# Nanobody design review: a bacterial DUF433 domain-containing protein

Target, a bacterial DUF433 domain-containing protein: MPTVQRSIRIQEKTFREIEQIVRESGKEFSAVTNELLEEAVRMQRCSGIVFSEGTAGRRARIAGTGIEVWEVIGAYKSVNKDFNRLQKAYHWLTGQQLRSAVGYYRAYPEEIDRLIKQNEELTREDVHKRYPFLVRGSR

Starting nanobody, numbered sequentially along its chain: QVQLQESGGGLVQAGGSLRLSCAASGSISSAYHATWYRQAPGKQREWVATMLRSGRTFYASSVEGRFTLSRDNAKNTVYLQMNSLKPEDTAVYYCNLFVSGRQYWGQGTQVTVSS

Backbone model:
Amino acid sequence: MPTVQRSIRIQEKTFREIEQIVRESGKEFSAVTNELLEEAVRMQRCSGIVFSEGTAGRRARIAGTGIEVWEVIGAYKSVNKDFNRLQKAYHWLTGQQLRSAVGYYRAYPEEIDRLIKQNEELTREDVHKRYPFLVRGSR
Amino acid sequence: QVQLQESGGGLVQAGGSLRLSCAASGSISSAYHATWYRQAPGKQREWVATMLRSGRTFYASSVEGRFTLSRDNAKNTVYLQMNSLKPEDTAVYYCNLFVSGRQYWGQGTQVTVSS
Repeated sequence: MPTVQRSIRIQEKTFREIEQIVRESGKEFSAVTNELLEEAVRMQRCSGIVFSEGTAGRRARIAGTGIEVWEVIGAYKSVNKDFNRLQKAYHWLTGQQLRSAVGYYRAYPEEIDRLIKQNEELTREDVHKRYPFLVRGSR
Repeated sequence: QVQLQESGGGLVQAGGSLRLSCAASGSISSAYHATWYRQAPGKQREWVATMLRSGRTFYASSVEGRFTLSRDNAKNTVYLQMNSLKPEDTAVYYCNLFVSGRQYWGQGTQVTVSS
């Protein structure tokens, strides 16, 4: 991905907080700073979304829930993008929480579609390993 | 297509414990979530607890701290551990899986808590 170079002054307290993240993550300062800037921009555009570390890297999640956006959007697609059906399936979540995930998907569809596809491929492969006879001629 | 079988219900004294099981004919790891509901006679069905594919759990306030969800993917089973049971927990407990846009239900298991 192309990058541009610009110089900025960072307040000393903020700089030291970034350095702590660098030490904890083992990533380079520029990598951590780019992640933080990108996530901040995305959170400004997409209310109700936060980013946190997962087993496969940092991913968008519905704030306050821990639910990854791709997971909800996979379910949303499975009900033919019928929001009322999605809401019934996730009735313990608010409509605003679910709309936050949908709004993020509208802004970053390629990211979310890739994650859904990756998860479907892993799930299909797990079924093959566990139940090889079920995939012969089944729907 | 997915068949569910609940078990582990029964009669128990207040303060006691039960563990409900929900065994599935298909992989529970492919479900978006697994949910327990309950219905007492003459009342509406009540949400109890949900586990997401990630393992994240949510509980109704009436059971939080007393009930715990877990699962065993190798046995294709979701468990509901119910501790400190109260007479108001008396109900038929139903397991539900949300898979590929469809919800699948078991037939229910009776839990009766005597005072």

All structures here, and all gains, losses and ties in binding, are computed rather than measured.

## 1. Y32S

The Y32S variant is predicted to bind less strongly than its parent, the starting design. In CDR1, Y32 lies against target helix residues G74 and A75 and hydrogen-bonds to the G74 backbone. Serine probably cannot cover this surface, and the variant has no reliable pose. Y32 stays.

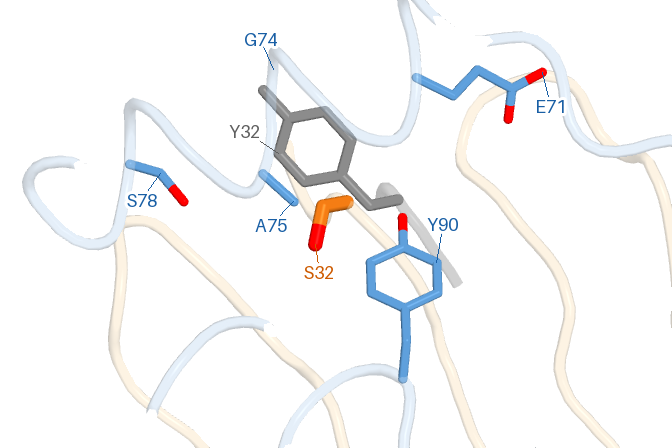
Y32S near target G74 and A75, with the old side chain gray, the new one orange and target residues blue. Each close-up shows one of several predicted models, with close polar atoms joined by dashes; some don't hold up in repeat predictions, and the text doesn't count them.

## 2. T50E

T50E in CDR2 is predicted to disfavor binding. T50 rests against target W92, while the glutamate variant cannot be placed with confidence. A charge beside that indole ring may be costly to bury. The parent is kept.

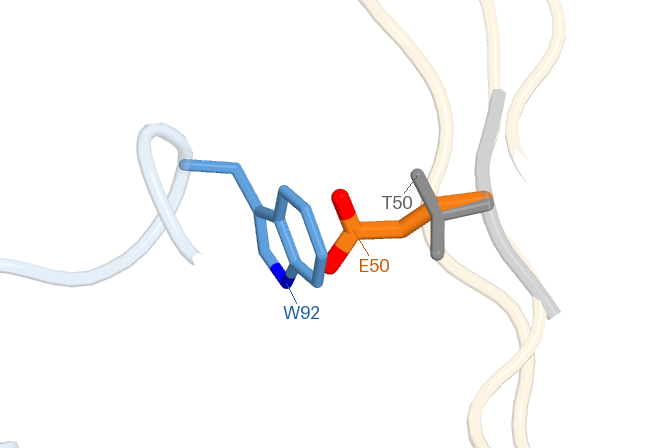
T50E near target W92, with the variant laid onto the parent's pose.

## 3. T50I/L52G

With T50I/L52G, the binder's predicted hold tightens. I50 keeps the contact with target W92, while G52 gives up most of leucine's packing on target I67. Binder R53 now meets target W70 and E71, and binder S54 meets E68, although binder R56 loses its hydrogen bond to the target's T65 backbone. Removing the leucine may let CDR2 settle differently, but neither change is isolated. Both carry forward.

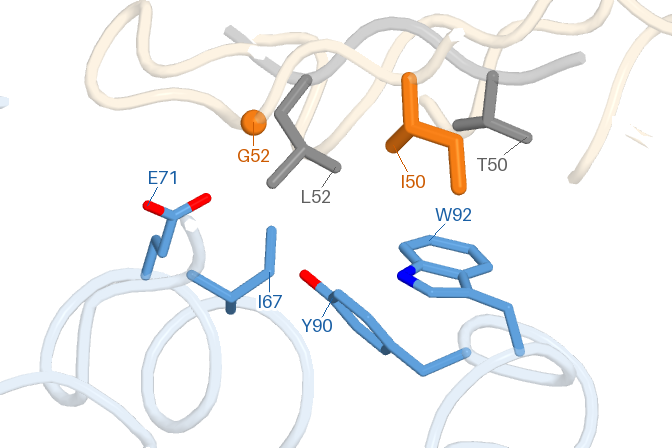
T50I/L52G with target I67, E71, Y90 and W92.

## 4. S54N/R56T/F98M

Against the parent, S54N/R56T/F98M is predicted to be far worse. In the parent's CDR2, S54 hydrogen-bonds to target E71, and R56 forms a salt bridge with target E68 and hydrogen bonds to target S52 and E53. In CDR3, F98 covers target A75, V79 and A89. The variant yields no dependable complex, and the damage could come from disturbing either the polar network or the hydrophobic patch. None of the changes is kept.

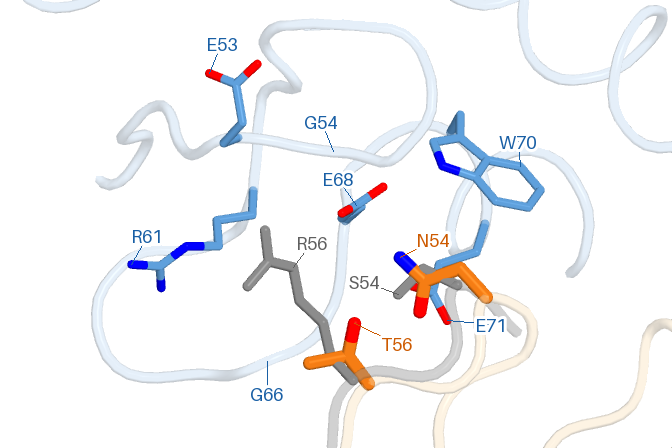
S54N and R56T near target R61, E68 and E71, with the variant laid onto the parent's pose.

## 5. F58Y

The binder bearing F58Y is predicted to outperform the parent. This CDR2 ring moves from target W92 to T65 and hydrogen-bonds to the target's G64 backbone. Binder Q103 also gains contacts with target A89 and H91. The added hydroxyl plausibly suits a loop with accessible backbone groups. Y58 carries forward.

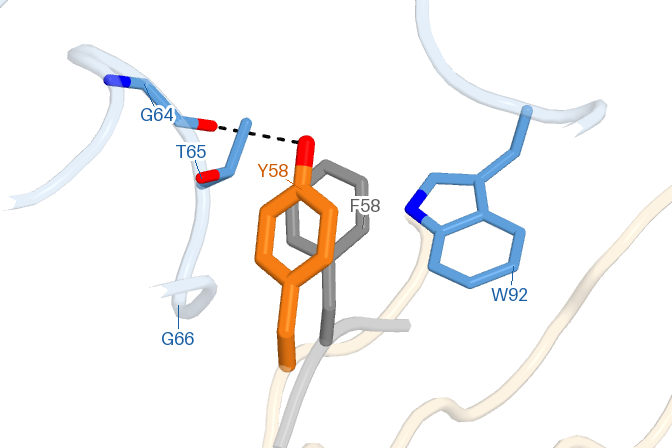
F58Y with target G64, T65, G66 and W92.

## 6. Y32F/F98L

The Y32F/F98L variant is predicted to bind far less strongly than the parent. Y32F removes the hydroxyl available to the target's G74 backbone, and F98L removes the ring over target A75, V79 and A89. Both act around target A75, so they may compound each other, but the model finds no convincing pose to show this. The parent stands.

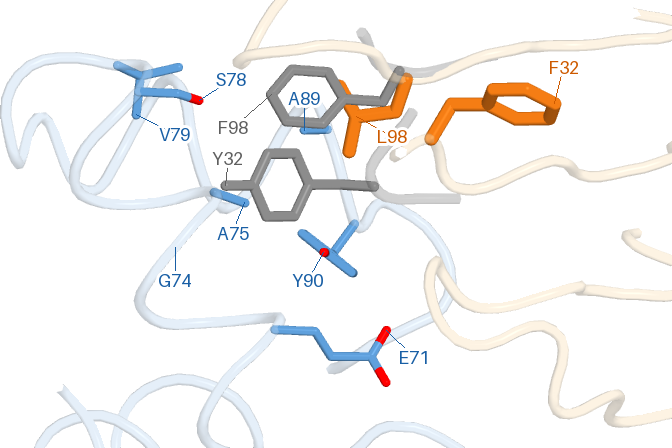
Y32F/F98L near target G74, A75, V79 and A89, with the variant laid onto the parent's pose.

## 7. I50F/Y58T

I50F/Y58T in CDR2 is predicted to strongly disfavor binding. F50 reaches target I67 and Y90 as well as W92, but T58 only grazes target G66, losing tyrosine's backbone hydrogen bond. Binder Y32 and R53 also stop packing against target E71. Crowding at position 50 and lost reach at 58 are both plausible causes. Neither change is kept.

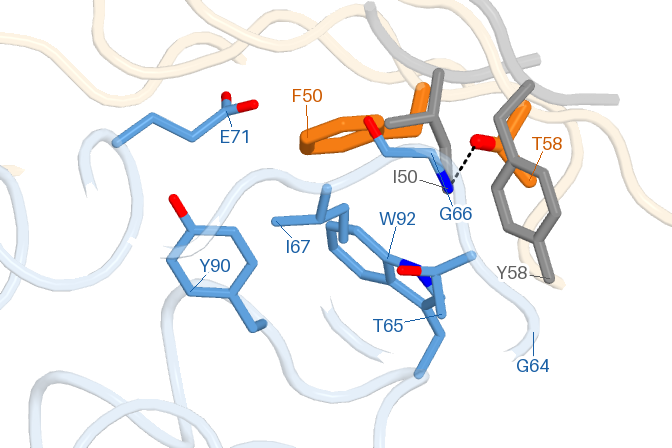
I50F/Y58T with target G64, G66, I67, Y90 and W92.

## 8. H33L/G52V

With H33L/G52V, the modelled hold on the target tightens. In CDR1, L33 trades histidine's hydrogen bond to the target's A89 backbone for packing on that residue, and still meets target Y90 and W92. V52 contacts target I67, E71 and W92, where glycine offered little. Better nonpolar filling may outweigh the lost hydrogen bonds, which include those from binder Y32 to target G74 and binder Y37 to target H91. The pair carries forward.

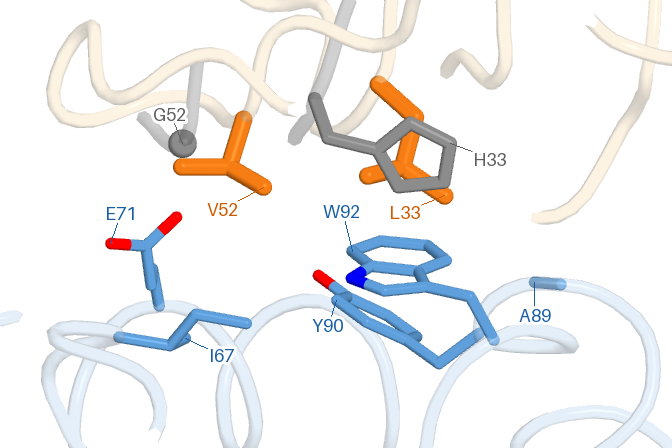
H33L/G52V with target I67, E71, A89, Y90 and W92.

## 9. S30Y/Y32V/L33F

Compared with the parent, S30Y/Y32V/L33F has a far worse predicted outcome. In CDR1, S30 only skims target T123, but Y32 covers target E71, G74 and A75, and L33 fits against target A89, Y90 and W92. No trustworthy pose emerges. Losing one ring while adding bulk on either side probably spoils the loop's fit, and all three changes are dropped.

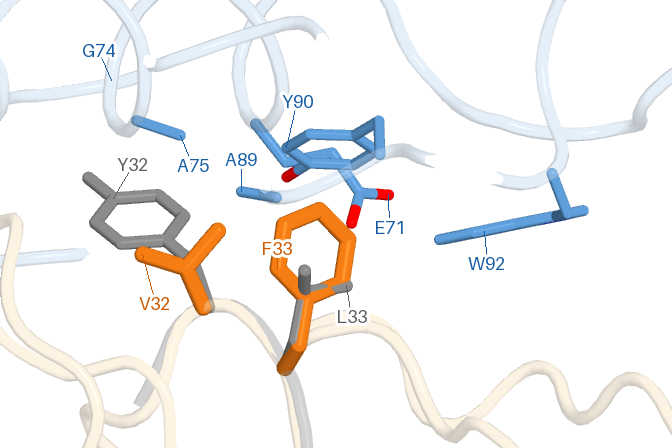
Y32V and L33F near target G74, A75, Y90 and W92, with the variant laid onto the parent's pose.

## 10. R53Q

The binder bearing R53Q is predicted to perform about as well as the parent. Q53 preserves this CDR2 position's packing on target W70 and E71 and its backbone hydrogen bond to E71. The bond to target N119 disappears, while binder Y32 regains its bond to target G74. The positive charge therefore seems dispensable, but without a gain R53 stays.

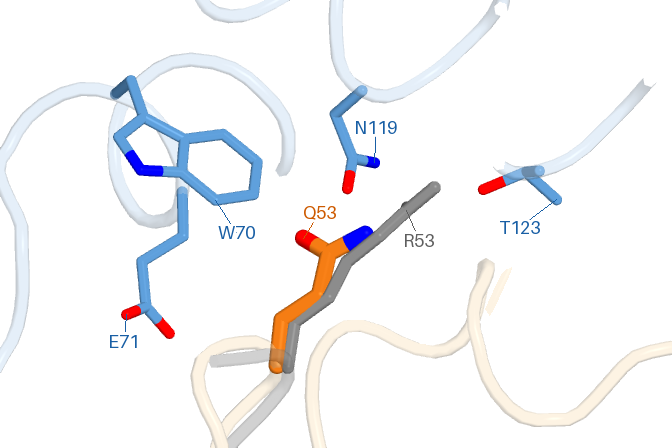
R53Q with target W70, E71 and N119.

## 11. Y32F/V52F

The Y32F/V52F variant is expected to bind far less strongly than the parent, and its placement is uncertain. F52 may be too large for valine's space among target I67, E71 and W92. The parent's Y32 packs on target E71, G74 and A75 without a hydrogen bond, so a lost bond is no clear explanation, though Y32F may still contribute. Both changes are discarded.

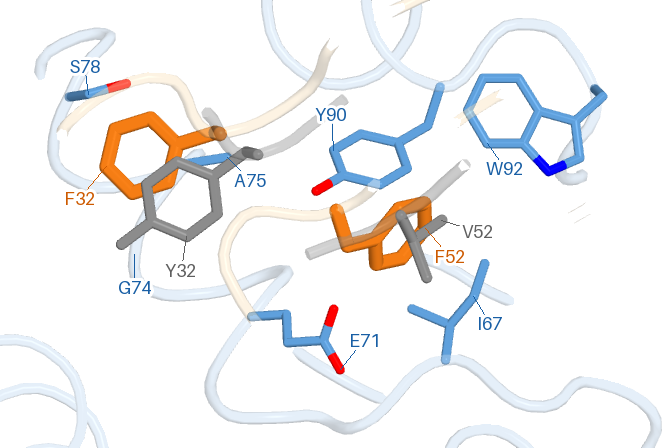
Y32F/V52F with target I67, E71, G74, A75 and W92.

## 12. S29M/I50T/R56S

S29M/I50T/R56S is predicted to favor binding. In CDR1, M29 packs against target L122 and D126, where serine made little contact. Nearby, binder G26 and S27 gain hydrogen bonds to target Y131 and D126. The restored T50 still meets target W92, and S56 bonds to the target backbone at G66 instead of T65. A better anchored CDR1 is a plausible cause, but credit belongs to the set, which carries forward.

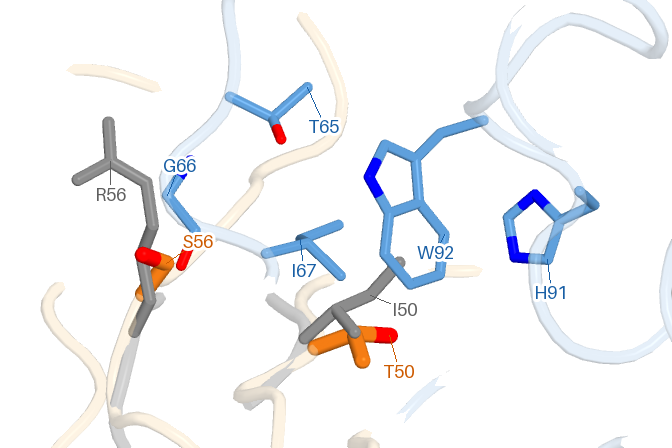
I50T and R56S with target T65, G66, I67 and W92.

## 13. S30V/L33V

With S30V/L33V, the predicted hold loosens greatly. V30 remains as peripheral to target T123 as serine. The shorter V33 keeps target Y90 and picks up W92, but loses A89. Binder G26 and S27 also lose their bonds to target Y131 and D126, suggesting that the two β-branched residues reshape CDR1. The parent is retained.

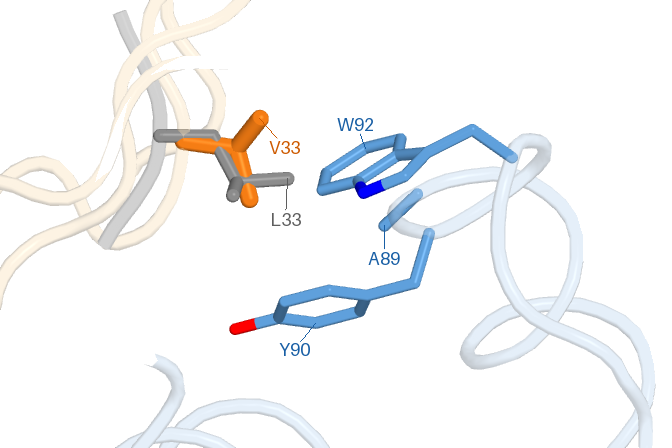
L33V with target A89, Y90 and W92.

## 14. S56P/Y58F

Relative to the parent, S56P/Y58F is computed to be far worse. S56 and Y58 both hydrogen-bond to the target's G66 backbone, and neither replacement has a hydroxyl to offer. The binder adopts another pose, with P56 on target L122 and F58 on target T123, R124 and V127. Losing both bonds may release CDR2, and proline may also distort it. Neither change is kept.

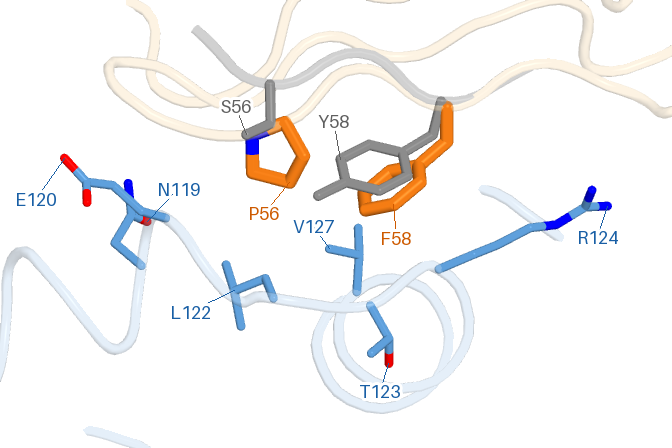
S56P/Y58F near target L122, T123, R124 and V127, with the parent laid onto the new pose.

## 15. S27Y/Y32V

The binder bearing S27Y/Y32V is predicted to underperform the parent by a wide margin. S27's hydrogen bond to target D126 and Y32's cover of target E71, G74 and A75 both disappear. In a different pose, Y27 lands on target I67, Y90 and W92, while V32 finds no stable partner. The new packing apparently cannot replace the original CDR1 contacts, and the parent stands.

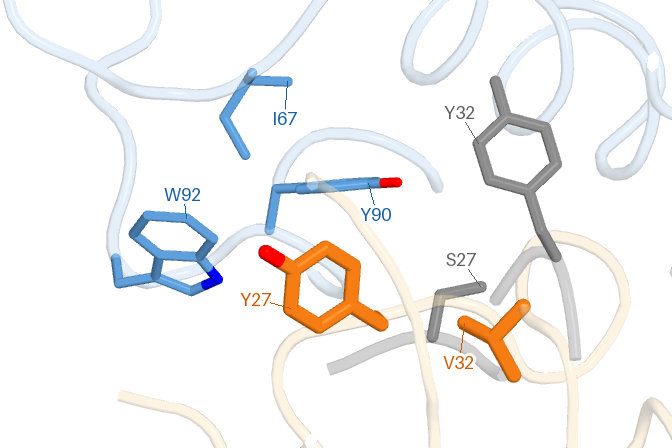
S27Y/Y32V near target I67, Y90 and W92, with the parent laid onto the new pose.

## 16. R53Y/G101Y

The R53Y/G101Y variant is predicted to bind far less strongly than the parent. Y53 reproduces arginine's contacts with target W70, E71 and N119. In CDR3, G101's backbone bonds to target S78 and R85 give way to tyrosine packing on target K77, I116 and E120, and the pose shifts. This casts suspicion on position 101, although it is not tested alone. Both changes are dropped.

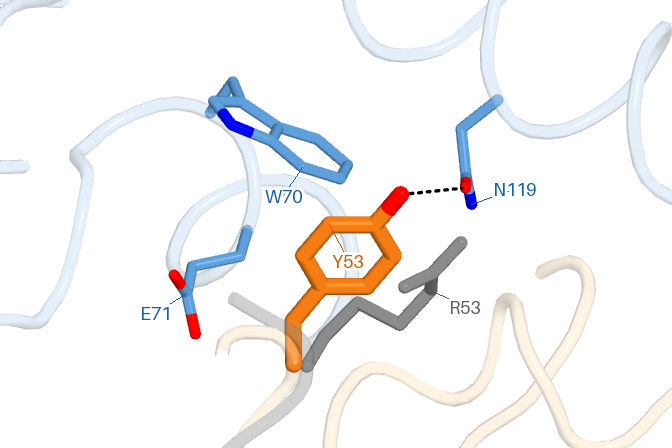
R53Y with target W70, E71 and N119.

## 17. Y58L

Y58L in CDR2 is predicted to disfavor binding. Leucine still touches target W92 but loses the I67 contact and the G66 backbone hydrogen bond, and framework W47 of the binder loses its packing on W92. Together with F58Y, this suggests that hydrophobicity alone serves the site less well than a ring with a hydroxyl. Y58 stays.

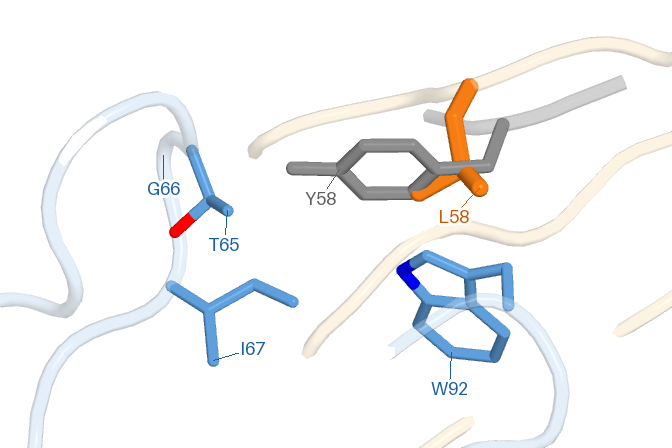
Y58L with target T65, G66, I67 and W92.

## The best design and what the target wants

Variant 12 is the best overall, with a confidently modelled interface and much better predicted binding than the start. Its net changes are S29M/H33L/L52V/R56S/F58Y.

Final sequence: QVQLQESGGGLVQAGGSLRLSCAASGSIMSAYLATWYRQAPGKQREWVATMVRSGSTYYASSVEGRFTLSRDNAKNTVYLQMNSLKPEDTAVYYCNLFVSGRQYWGQGTQVTVSS

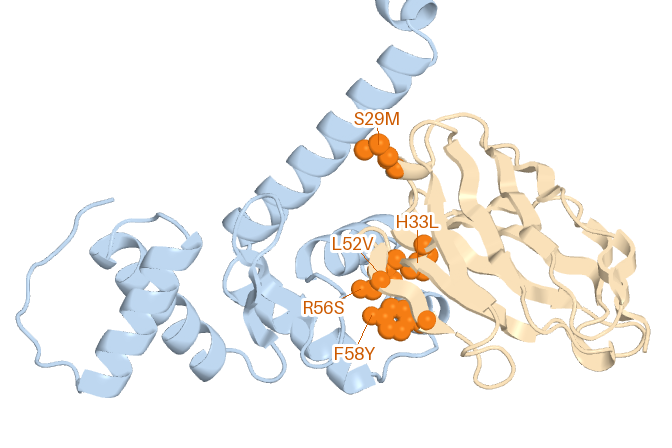
The final complex, with the target pale blue, the binder pale orange and side chains that differ from the start as orange spheres.

The predictions favor modest, mostly nonpolar side chains around target I67, Y90 and W92: leucine at binder position 33, threonine or isoleucine at 50 and valine at 52, alongside framework W47. Glutamate at 50 is disfavored, and every variant placing phenylalanine at these three positions fares far worse, though always with other changes.

On the target helix around A75, they favor retaining binder Y32, F98 and G101. Every variant altering one of these loses ground, but only Y32 is tested alone.

At the target loop around G66, they favor hydroxyls that reach the backbone, most clearly binder Y58, supported by S54 and S56. Binder position 53 accepts arginine or glutamine against target W70 and E71. Toward the target's C-terminus, the preferred design places M29 on target L122 and S27 on target D126. Added bulk that displaces these contacts is best avoided, even when it brings new packing of its own.